User: The target is polynucleotide kinase.

Target sequence: MDINRSVKENDAVMFDIDDTLISSRDKKVIEPVYNIYKSVKEKGYKIVIITARPGFQENIEWTERQLREINVQYDVLVFTPPENKGKFKRNSNYNYILSVGDMDTDLTDSVYSIKISM

Starting minibinder: QFEYVKKNGESSSEMSREAEFLSPKEQFEWWKKMFEKIKNSGDEELLRKAKGFLYMAQFKLRQLVGEDYDVNVDFGDNIKFDSIEEVIKYYN

In silico complex, binder last:
Amino acid sequence: MDINRSVKENDAVMFDIDDTLISSRDKKVIEPVYNIYKSVKEKGYKIVIITARPGFQENIEWTERQLREINVQYDVLVFTPPENKGKFKRNSNYNYILSVGDMDTDLTDSVYSIKISM
Amino acid sequence: QFEYVKKNGESSSEMSREAEFLSPKEQFEWWKKMFEKIKNSGDEELLRKAKGFLYMAQFKLRQLVGEDYDVNVDFGDNIKFDSIEEVIKYYN
Repeated sequence: MDINRSVKENDAVMFDIDDTLISSRDKKVIEPVYNIYKSVKEKGYKIVIITARPGFQENIEWTERQLREINVQYDVLVFTPPENKGKFKRNSNYNYILSVGDMDTDLTDSVYSIKISM
Repeated sequence: QFEYVKKNGESSSEMSREAEFLSPKEQFEWWKKMFEKIKNSGDEELLRKAKGFLYMAQFKLRQLVGEDYDVNVDFGDNIKFDSIEEVIKYYN
């Protein structure tokens, strides 16, 4: 994804995990999304991962390991119900330029969005 | 609560608490409602995600409540899990 603009200090890109970065069916990385992640990270965007996975300790730890194993680095990792994803973004000090996800609840409260379809 | 935020290796104790928490009961009821809504929709990808998250919520709630709260769900399969770690491994 090419965004034709200069990157500002608090500009961020949001990614969902399941059926966005990682296929829930075979647990493999979704390469087109990973390529978007690499591109925006290289450009200097903050990376914010927001997932609807239940946010209890064991699941947080698993998720952190899983993201590390696929070489995904992030500035913020958020566990919140789908309907609260927009609220988190609105209350953040980041300026969300792009949101990437498979559900409409991922795609709110950003300048641009990419809906992932499988 | 289930609305956990972690910044770049920092502990969650340093995070803002601006978002509404869902208790273990609320988390379970939310995913149960979602699962029931979609289980006959034909959307297999959404069903798999909802089933997995509901299994996880069920296990956590069982750890916290006794026999006084009905946490049973008809998942439509006979898969048995012995621990929360098995559920996470299977679905994540």

All structures and binding effects here are model predictions, so experiments might show something different.

What does E3->L + E18->L in the binder do?

Advisor: The mutant ranks about level with the start. Binder E3 only grazes target F79, whereas L3 rests against target T80 and F88. Binder position 18 stays peripheral with either side chain. The added packing brings no clear benefit, so the starting design remains the current lead.

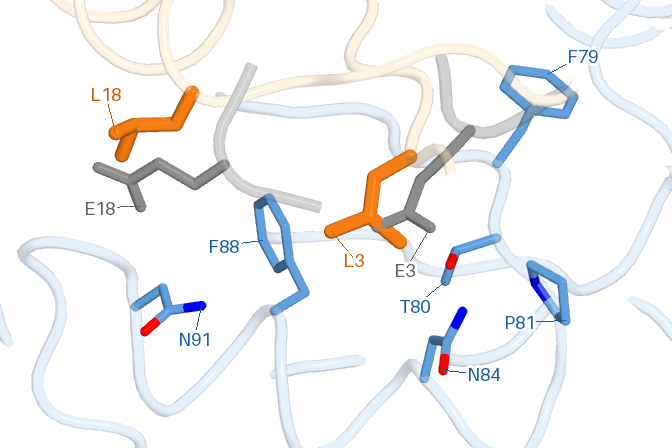
E3->L + E18->L near target F79, T80, F88 and N91, with old side chains gray, new ones orange and target residues blue. These views use one predicted model apiece and draw its polar contacts as dashes; only those that persist from model to model count as bonds in the text.

User: What about V5->I + K49->Y?

Advisor: This pair is predicted to diminish binding and is not kept. Binder K49 forms a salt bridge with target D102, while Y49 lies against target A52, R53, P54 and P81. Binder I5 reaches target F88, and the pose shifts, taking binder W30 off target P82 and E83. The lost charge pair may matter, but either edit could be responsible.

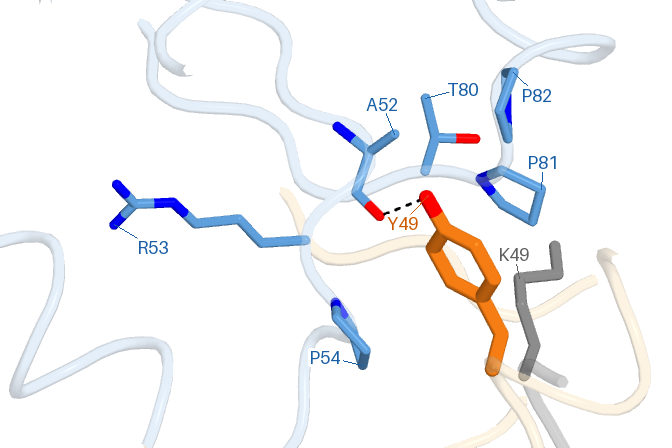
K49->Y near target A52, R53, P54 and P81, with the old binder laid onto the new pose.

User: And Y4->V + K49->R?

Advisor: Predicted binding is essentially unchanged, so the current lead stands. Binder R49 keeps the salt bridge to target D102, adds one to D19 and hydrogen-bonds to the D18 backbone. Arginine seems an adequate substitute for lysine in this acidic patch. Binder position 4 only brushes the target either way.

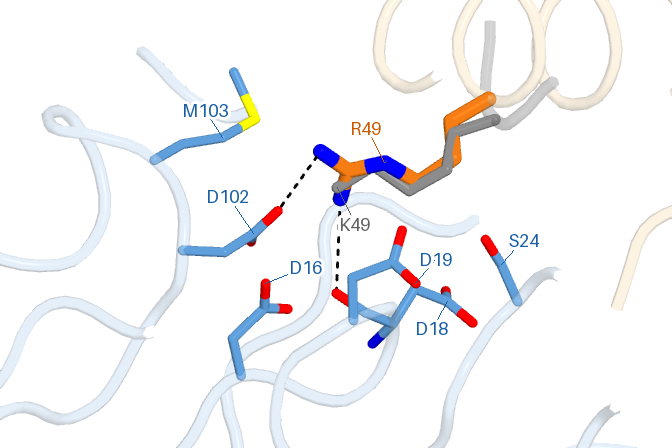
K49->R among target D16, D18, D19 and D102.

User: How does E26->S fare?

Advisor: It is predicted to boost binding and becomes the current lead. Binder E26 has no steady partner and S26 merely skims target P81, so the effect looks indirect. Binder Q27 takes over from L22 against target P81, and binder Q27 and W31 gain hydrogen bonds to the target backbone at R53 and A52, respectively. A smaller, uncharged residue may let the first helix settle better.

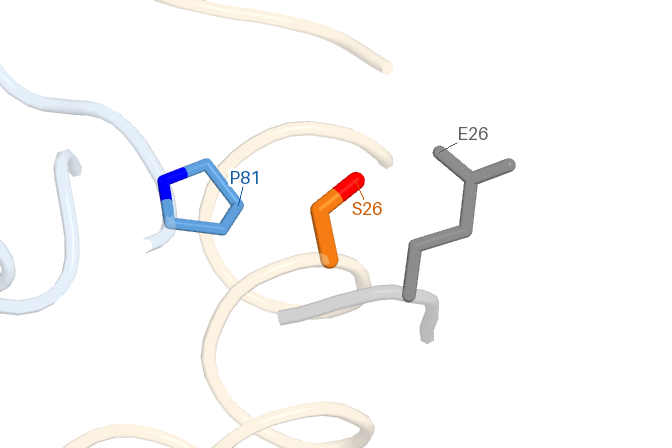
E26->S beside target P81, with the old binder laid onto the new pose.

User: What happens with L46->F?

Advisor: The mutant ranks lower, and leucine stays. Both side chains lean on target M103, so the ring finds no new partner, while binder Q27 loses its hydrogen bond to the target R53 backbone. The extra bulk may disturb the seating of the neighbouring helix.

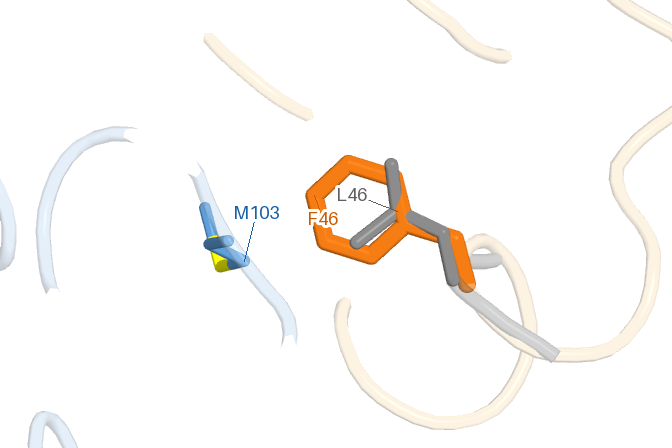
L46->F next to target M103.

User: What does K60->M + K89->T do?

Advisor: It is predicted to destabilize the complex greatly and is dropped. Binder M60 still touches target F56 but cannot make lysine's salt bridge to target E58. Binder T89 retains the backbone hydrogen bond to target K27 but gives up the packing on W62. The recently gained hydrogen bonds from binder Q27 and W31 also disappear. Both edits remove something, so this mutant cannot separate their costs.

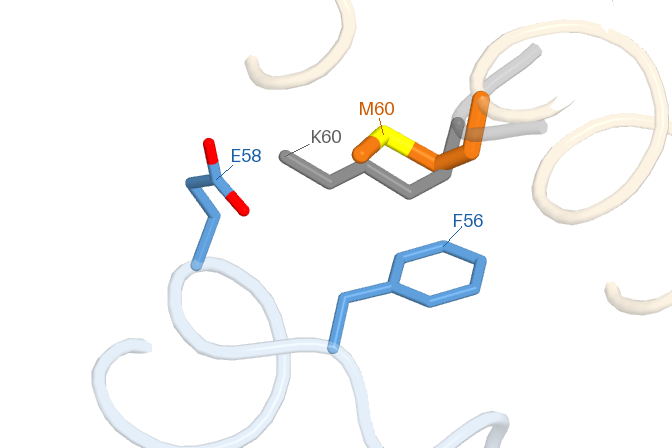
K60->M beside target F56 and E58.

User: How about S23->V + F53->Y?

Advisor: This mutant ranks higher, and both edits enter the current lead. Binder Y53 preserves the ring's packing on target D18, A52, R53 and P54, and adds a hydrogen bond to D18. Tyrosine plausibly suits a spot where a nonpolar surface meets a carboxylate. Binder V23 exchanges serine's hydrogen bond to the target G55 backbone for packing there, and binder Q27 gains a bond to the target T80 backbone. Either edit, or both, could supply the gain.

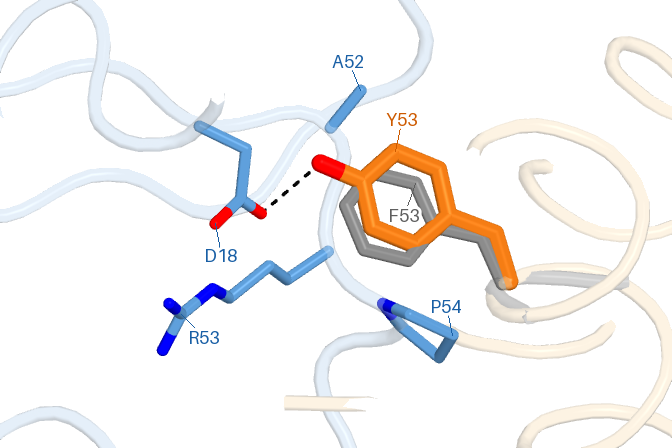
F53->Y with target D18, A52, R53 and P54.

User: And S11->K + M15->N?

Advisor: The ranking hardly moves, and neither edit is adopted. Binder position 11 has no steady contact before or after. In the same loop region, N15 gives up methionine's packing on target F56, Q57 and I60, which suggests that this packing is dispensable.

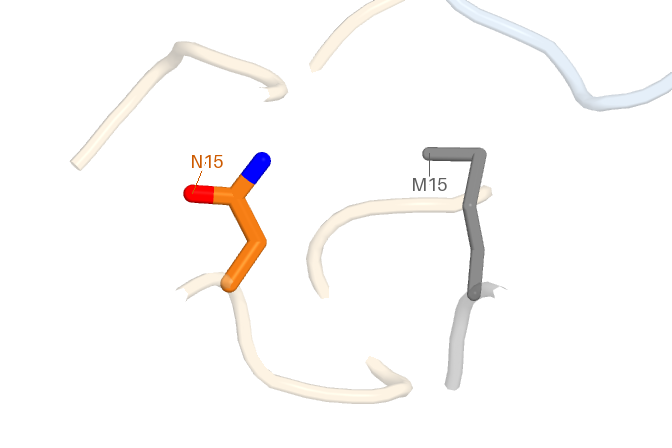
M15->N with the old binder laid onto the new pose and no target residue near enough to draw.

User: What comes of W30->Y + E45->K?

Advisor: Together they are predicted to diminish binding, so the current lead is retained. Binder Y30 keeps tryptophan's contacts with target P82 and E83 and hydrogen-bonds to E83, but loses P81. Binder K45 removes glutamate's like-charge approach to target D19, yet also sacrifices its salt bridge to R25. Each edit is a trade, and it is unclear which costs more.

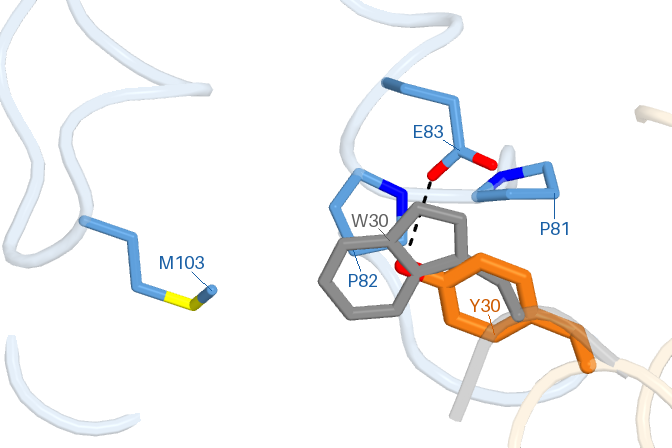
W30->Y near target P81, P82, E83 and M103.

User: What about W31->R alone?

Advisor: It ranks far lower and is discarded. Binder W31, in the first helix, sits against target A52, P82 and M103. Arginine keeps the hydrogen bond to the target A52 backbone but packs against P54 instead, and binder V23 and P24 lose their contacts with target G55 and F56. Since the hydrogen bond survives, tryptophan's broad nonpolar ring is probably what this site needs.

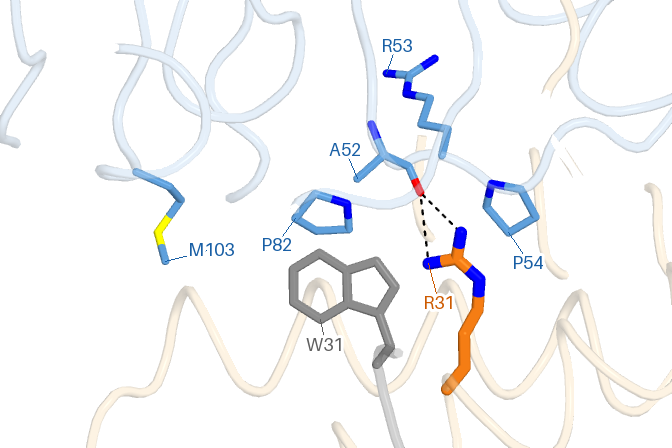
W31->R among target A52, P54, P82 and M103.

User: How does M15->Q + I88->V compare?

Advisor: The pair is predicted to destabilize the complex and is left out. Binder Q15 replaces methionine's packing with a hydrogen bond to the target G55 backbone. In the binder's third helix, V88 still meets target F56, N59 and W62 but no longer reaches E58. The earlier M15->N mutant tolerates losing methionine, so the shorter side chain at 88 is the likelier cause, though it is not isolated.

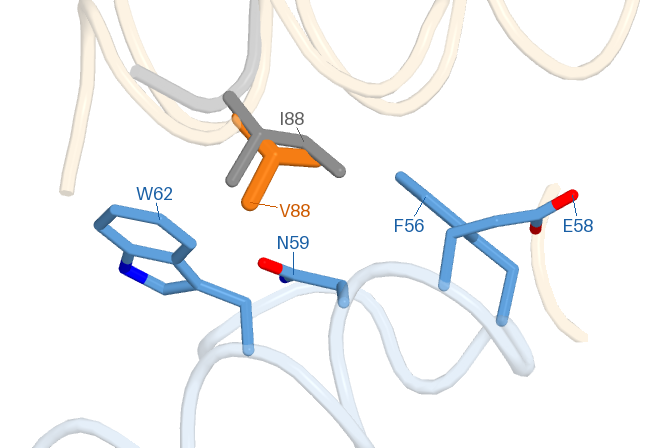
I88->V with target F56, E58, N59 and W62.

User: And S12->D + R48->K?

Advisor: Predicted binding stays about the same, as does the current lead. Binder D12 puts a negative charge near target E64, where serine makes only glancing contact. Binder K48 loses arginine's packing on target R25 but also escapes its like charge, so those effects may cancel.

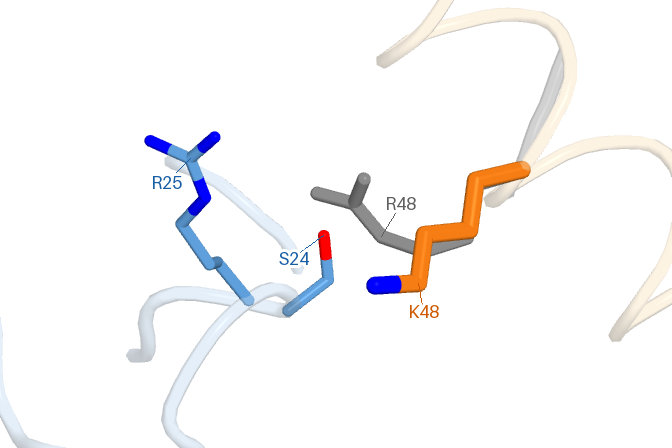
R48->K near target S24 and R25.

User: What does K49->Y + E85->D give?

Advisor: It is predicted to diminish binding sharply and is rejected. Binder Y49 contacts target D19, S24 and M103 and hydrogen-bonds to D102, but lysine's salt bridges to D19 and D102 are gone. Binder position 85 scarcely reaches target E58 with either acid. Both mutants containing Y49 fall behind while the one with R49 holds level, which points to a need for positive charge here.

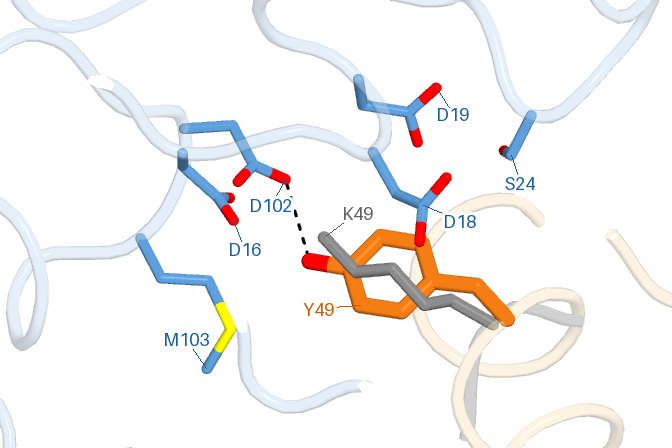
K49->Y among target D18, D19, S24, D102 and M103.

User: What about E20->H + A57->G?

Advisor: This mutant ranks far lower and is not carried forward. In the current lead, binder E20 lies near the like-charged target E58, and binder A57 rests on target P54. The mutant cannot be placed reliably on the target, so there are no new contacts to explain the result. Glycine removes a methyl group and tends to loosen helices, but the histidine could also contribute.

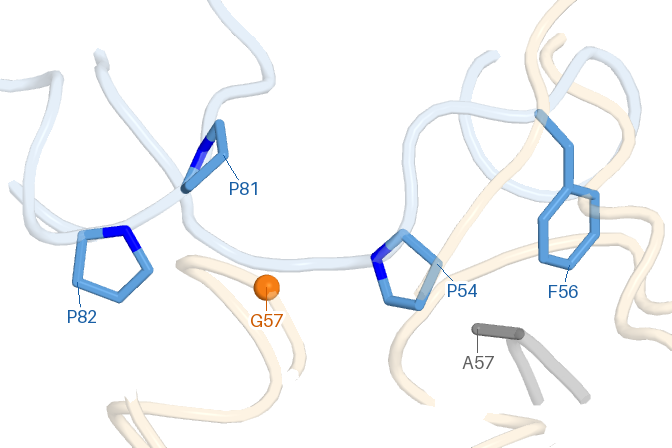
A57->G near target P54 and F56, with the mutant laid onto the earlier design's pose.

User: How does S26->F + I84->M do?

Advisor: It is predicted to destabilize the complex, so neither edit stays. Binder F26, like serine, only skims target P81, and binder M84 meets target F56 and E58 as isoleucine does. Elsewhere, binder K6 leaves target E64, and binder Q27 loses its hydrogen bond to the target T80 backbone. Contacts at the edited positions do not explain the drop.

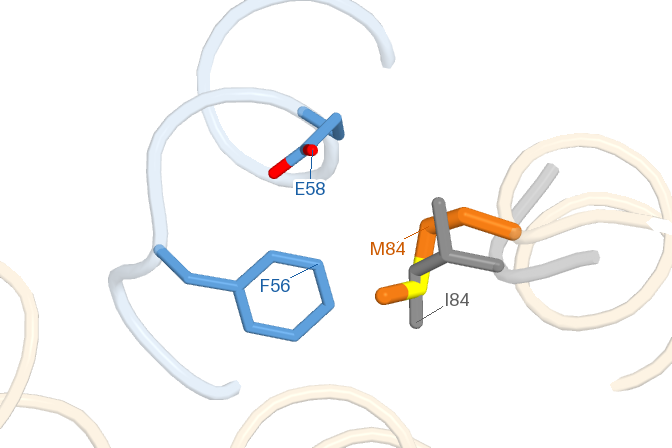
I84->M beside target F56 and E58.

User: And P24->V + L46->V?

Advisor: These edits are predicted to stabilize the complex, and the mutant becomes the current lead. Binder V24 lies against target F56 as proline does, while V46 largely withdraws from target M103. Binder E20 gains packing on target F56 and a hydrogen bond to the Q57 backbone, and binder Q1 reaches target K87. Replacing a rigid proline may let the first helix adjust, though reduced bulk at 46 could also help.

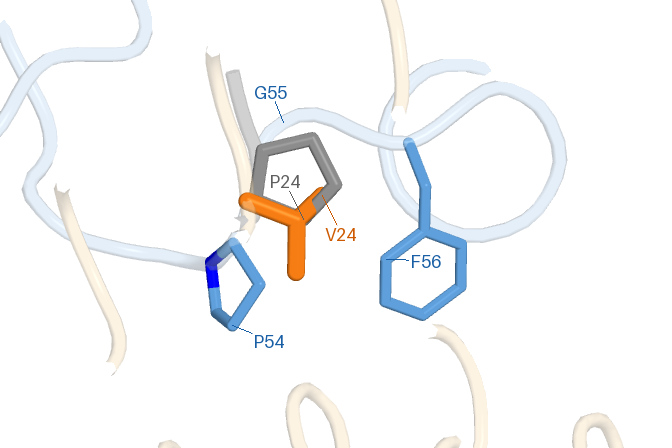
P24->V near target P54, G55 and F56.

User: What is the effect of M56->T?

Advisor: It leaves predicted binding about where it is, and methionine is kept. Both side chains cover target P54 and F56 from the binder's second helix, so methionine's length appears unnecessary. Binder Q1 loses contact with target K87 at no evident cost.

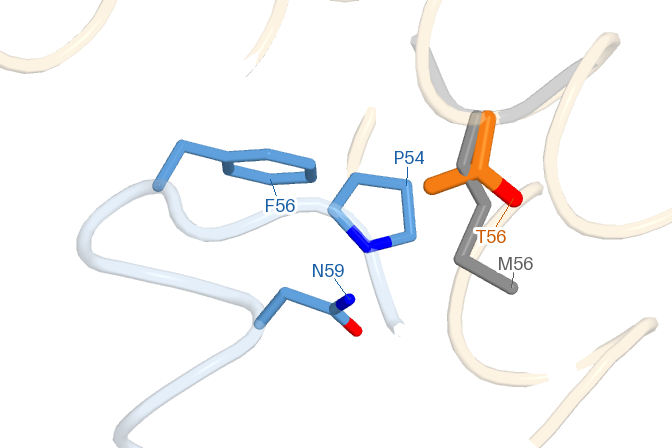
M56->T with target P54, F56 and N59.

User: What about S26->A + K89->E?

Advisor: The mutant ranks alongside the current lead and does not replace it. Binder A26 remains at the fringe of target P81. Binder E89 loses the backbone hydrogen bond to target K27 but keeps the packing on W62 and adds a hydrogen bond to it. Binder N92 lets go of target R53 and Q66. Positive charge at binder position 89 therefore seems optional.

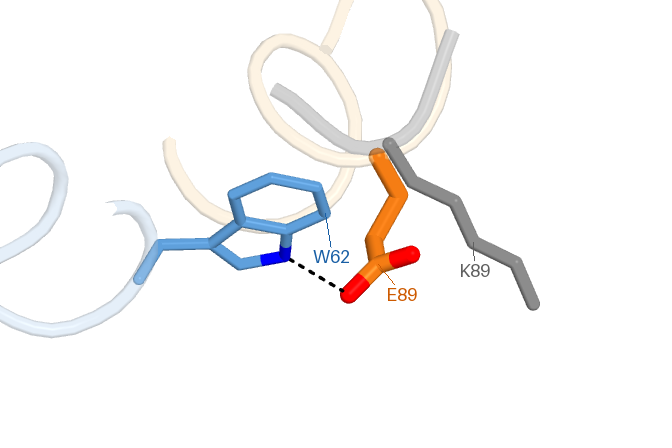
K89->E beside target W62.

User: Which design is best overall, and what does this target want from a binder?

Advisor: The best carries S23->V + P24->V + E26->S + L46->V + F53->Y. It ranks far higher than the start, and its interface is predicted with confidence.

Its sequence: QFEYVKKNGESSSEMSREAEFLVVKSQFEWWKKMFEKIKNSGDEEVLRKAKGYLYMAQFKLRQLVGEDYDVNVDFGDNIKFDSIEEVIKYYN

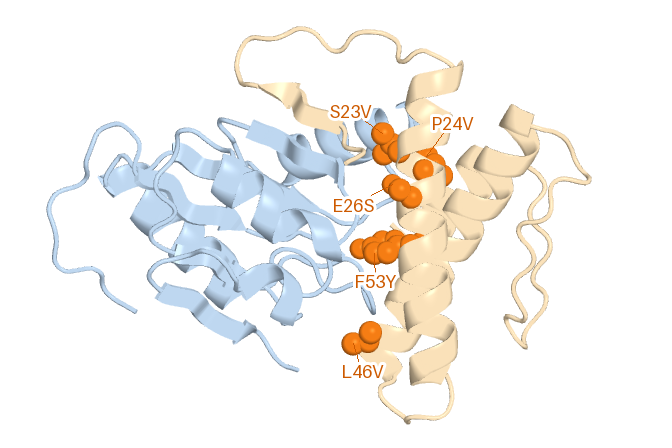
The whole final complex, with the target pale blue, the binder pale orange and side chains that differ from the start as orange spheres.

The predictions favor a binder that covers the target loop from A52 to F56 and the nearby P81 and P82. In the binder's first helix, that means a large aromatic W31 against target A52, P82 and M103, with binder W30 alongside and Q27 hydrogen-bonding to the target backbone. A small, neutral residue suits binder position 26. Valines at 23, 24 and 46 appear in favored mutants, although none is assessed alone.

In the second helix, the predictions favor lysine or arginine at binder position 49, facing the target's aspartates around D102. Binder Y53 offers both packing and a hydrogen bond to target D18. Paired edits also suggest keeping binder A57 on target P54, binder K60 by target E58, and the third helix's I84 and I88 on target F56. The binder's Y4 and K6 pair through their backbones with target F79 and L77, while binder positions 11, 12, 18, 48 and 56 look tolerant of the substitutions tried.

The clearest things to avoid in the binder are arginine at 31, phenylalanine at 46 and tyrosine in place of the positive charge at 49. With less certainty, the predictions also disfavor glycine at 57, losing the charge at 60 and shortening the side chain at 88.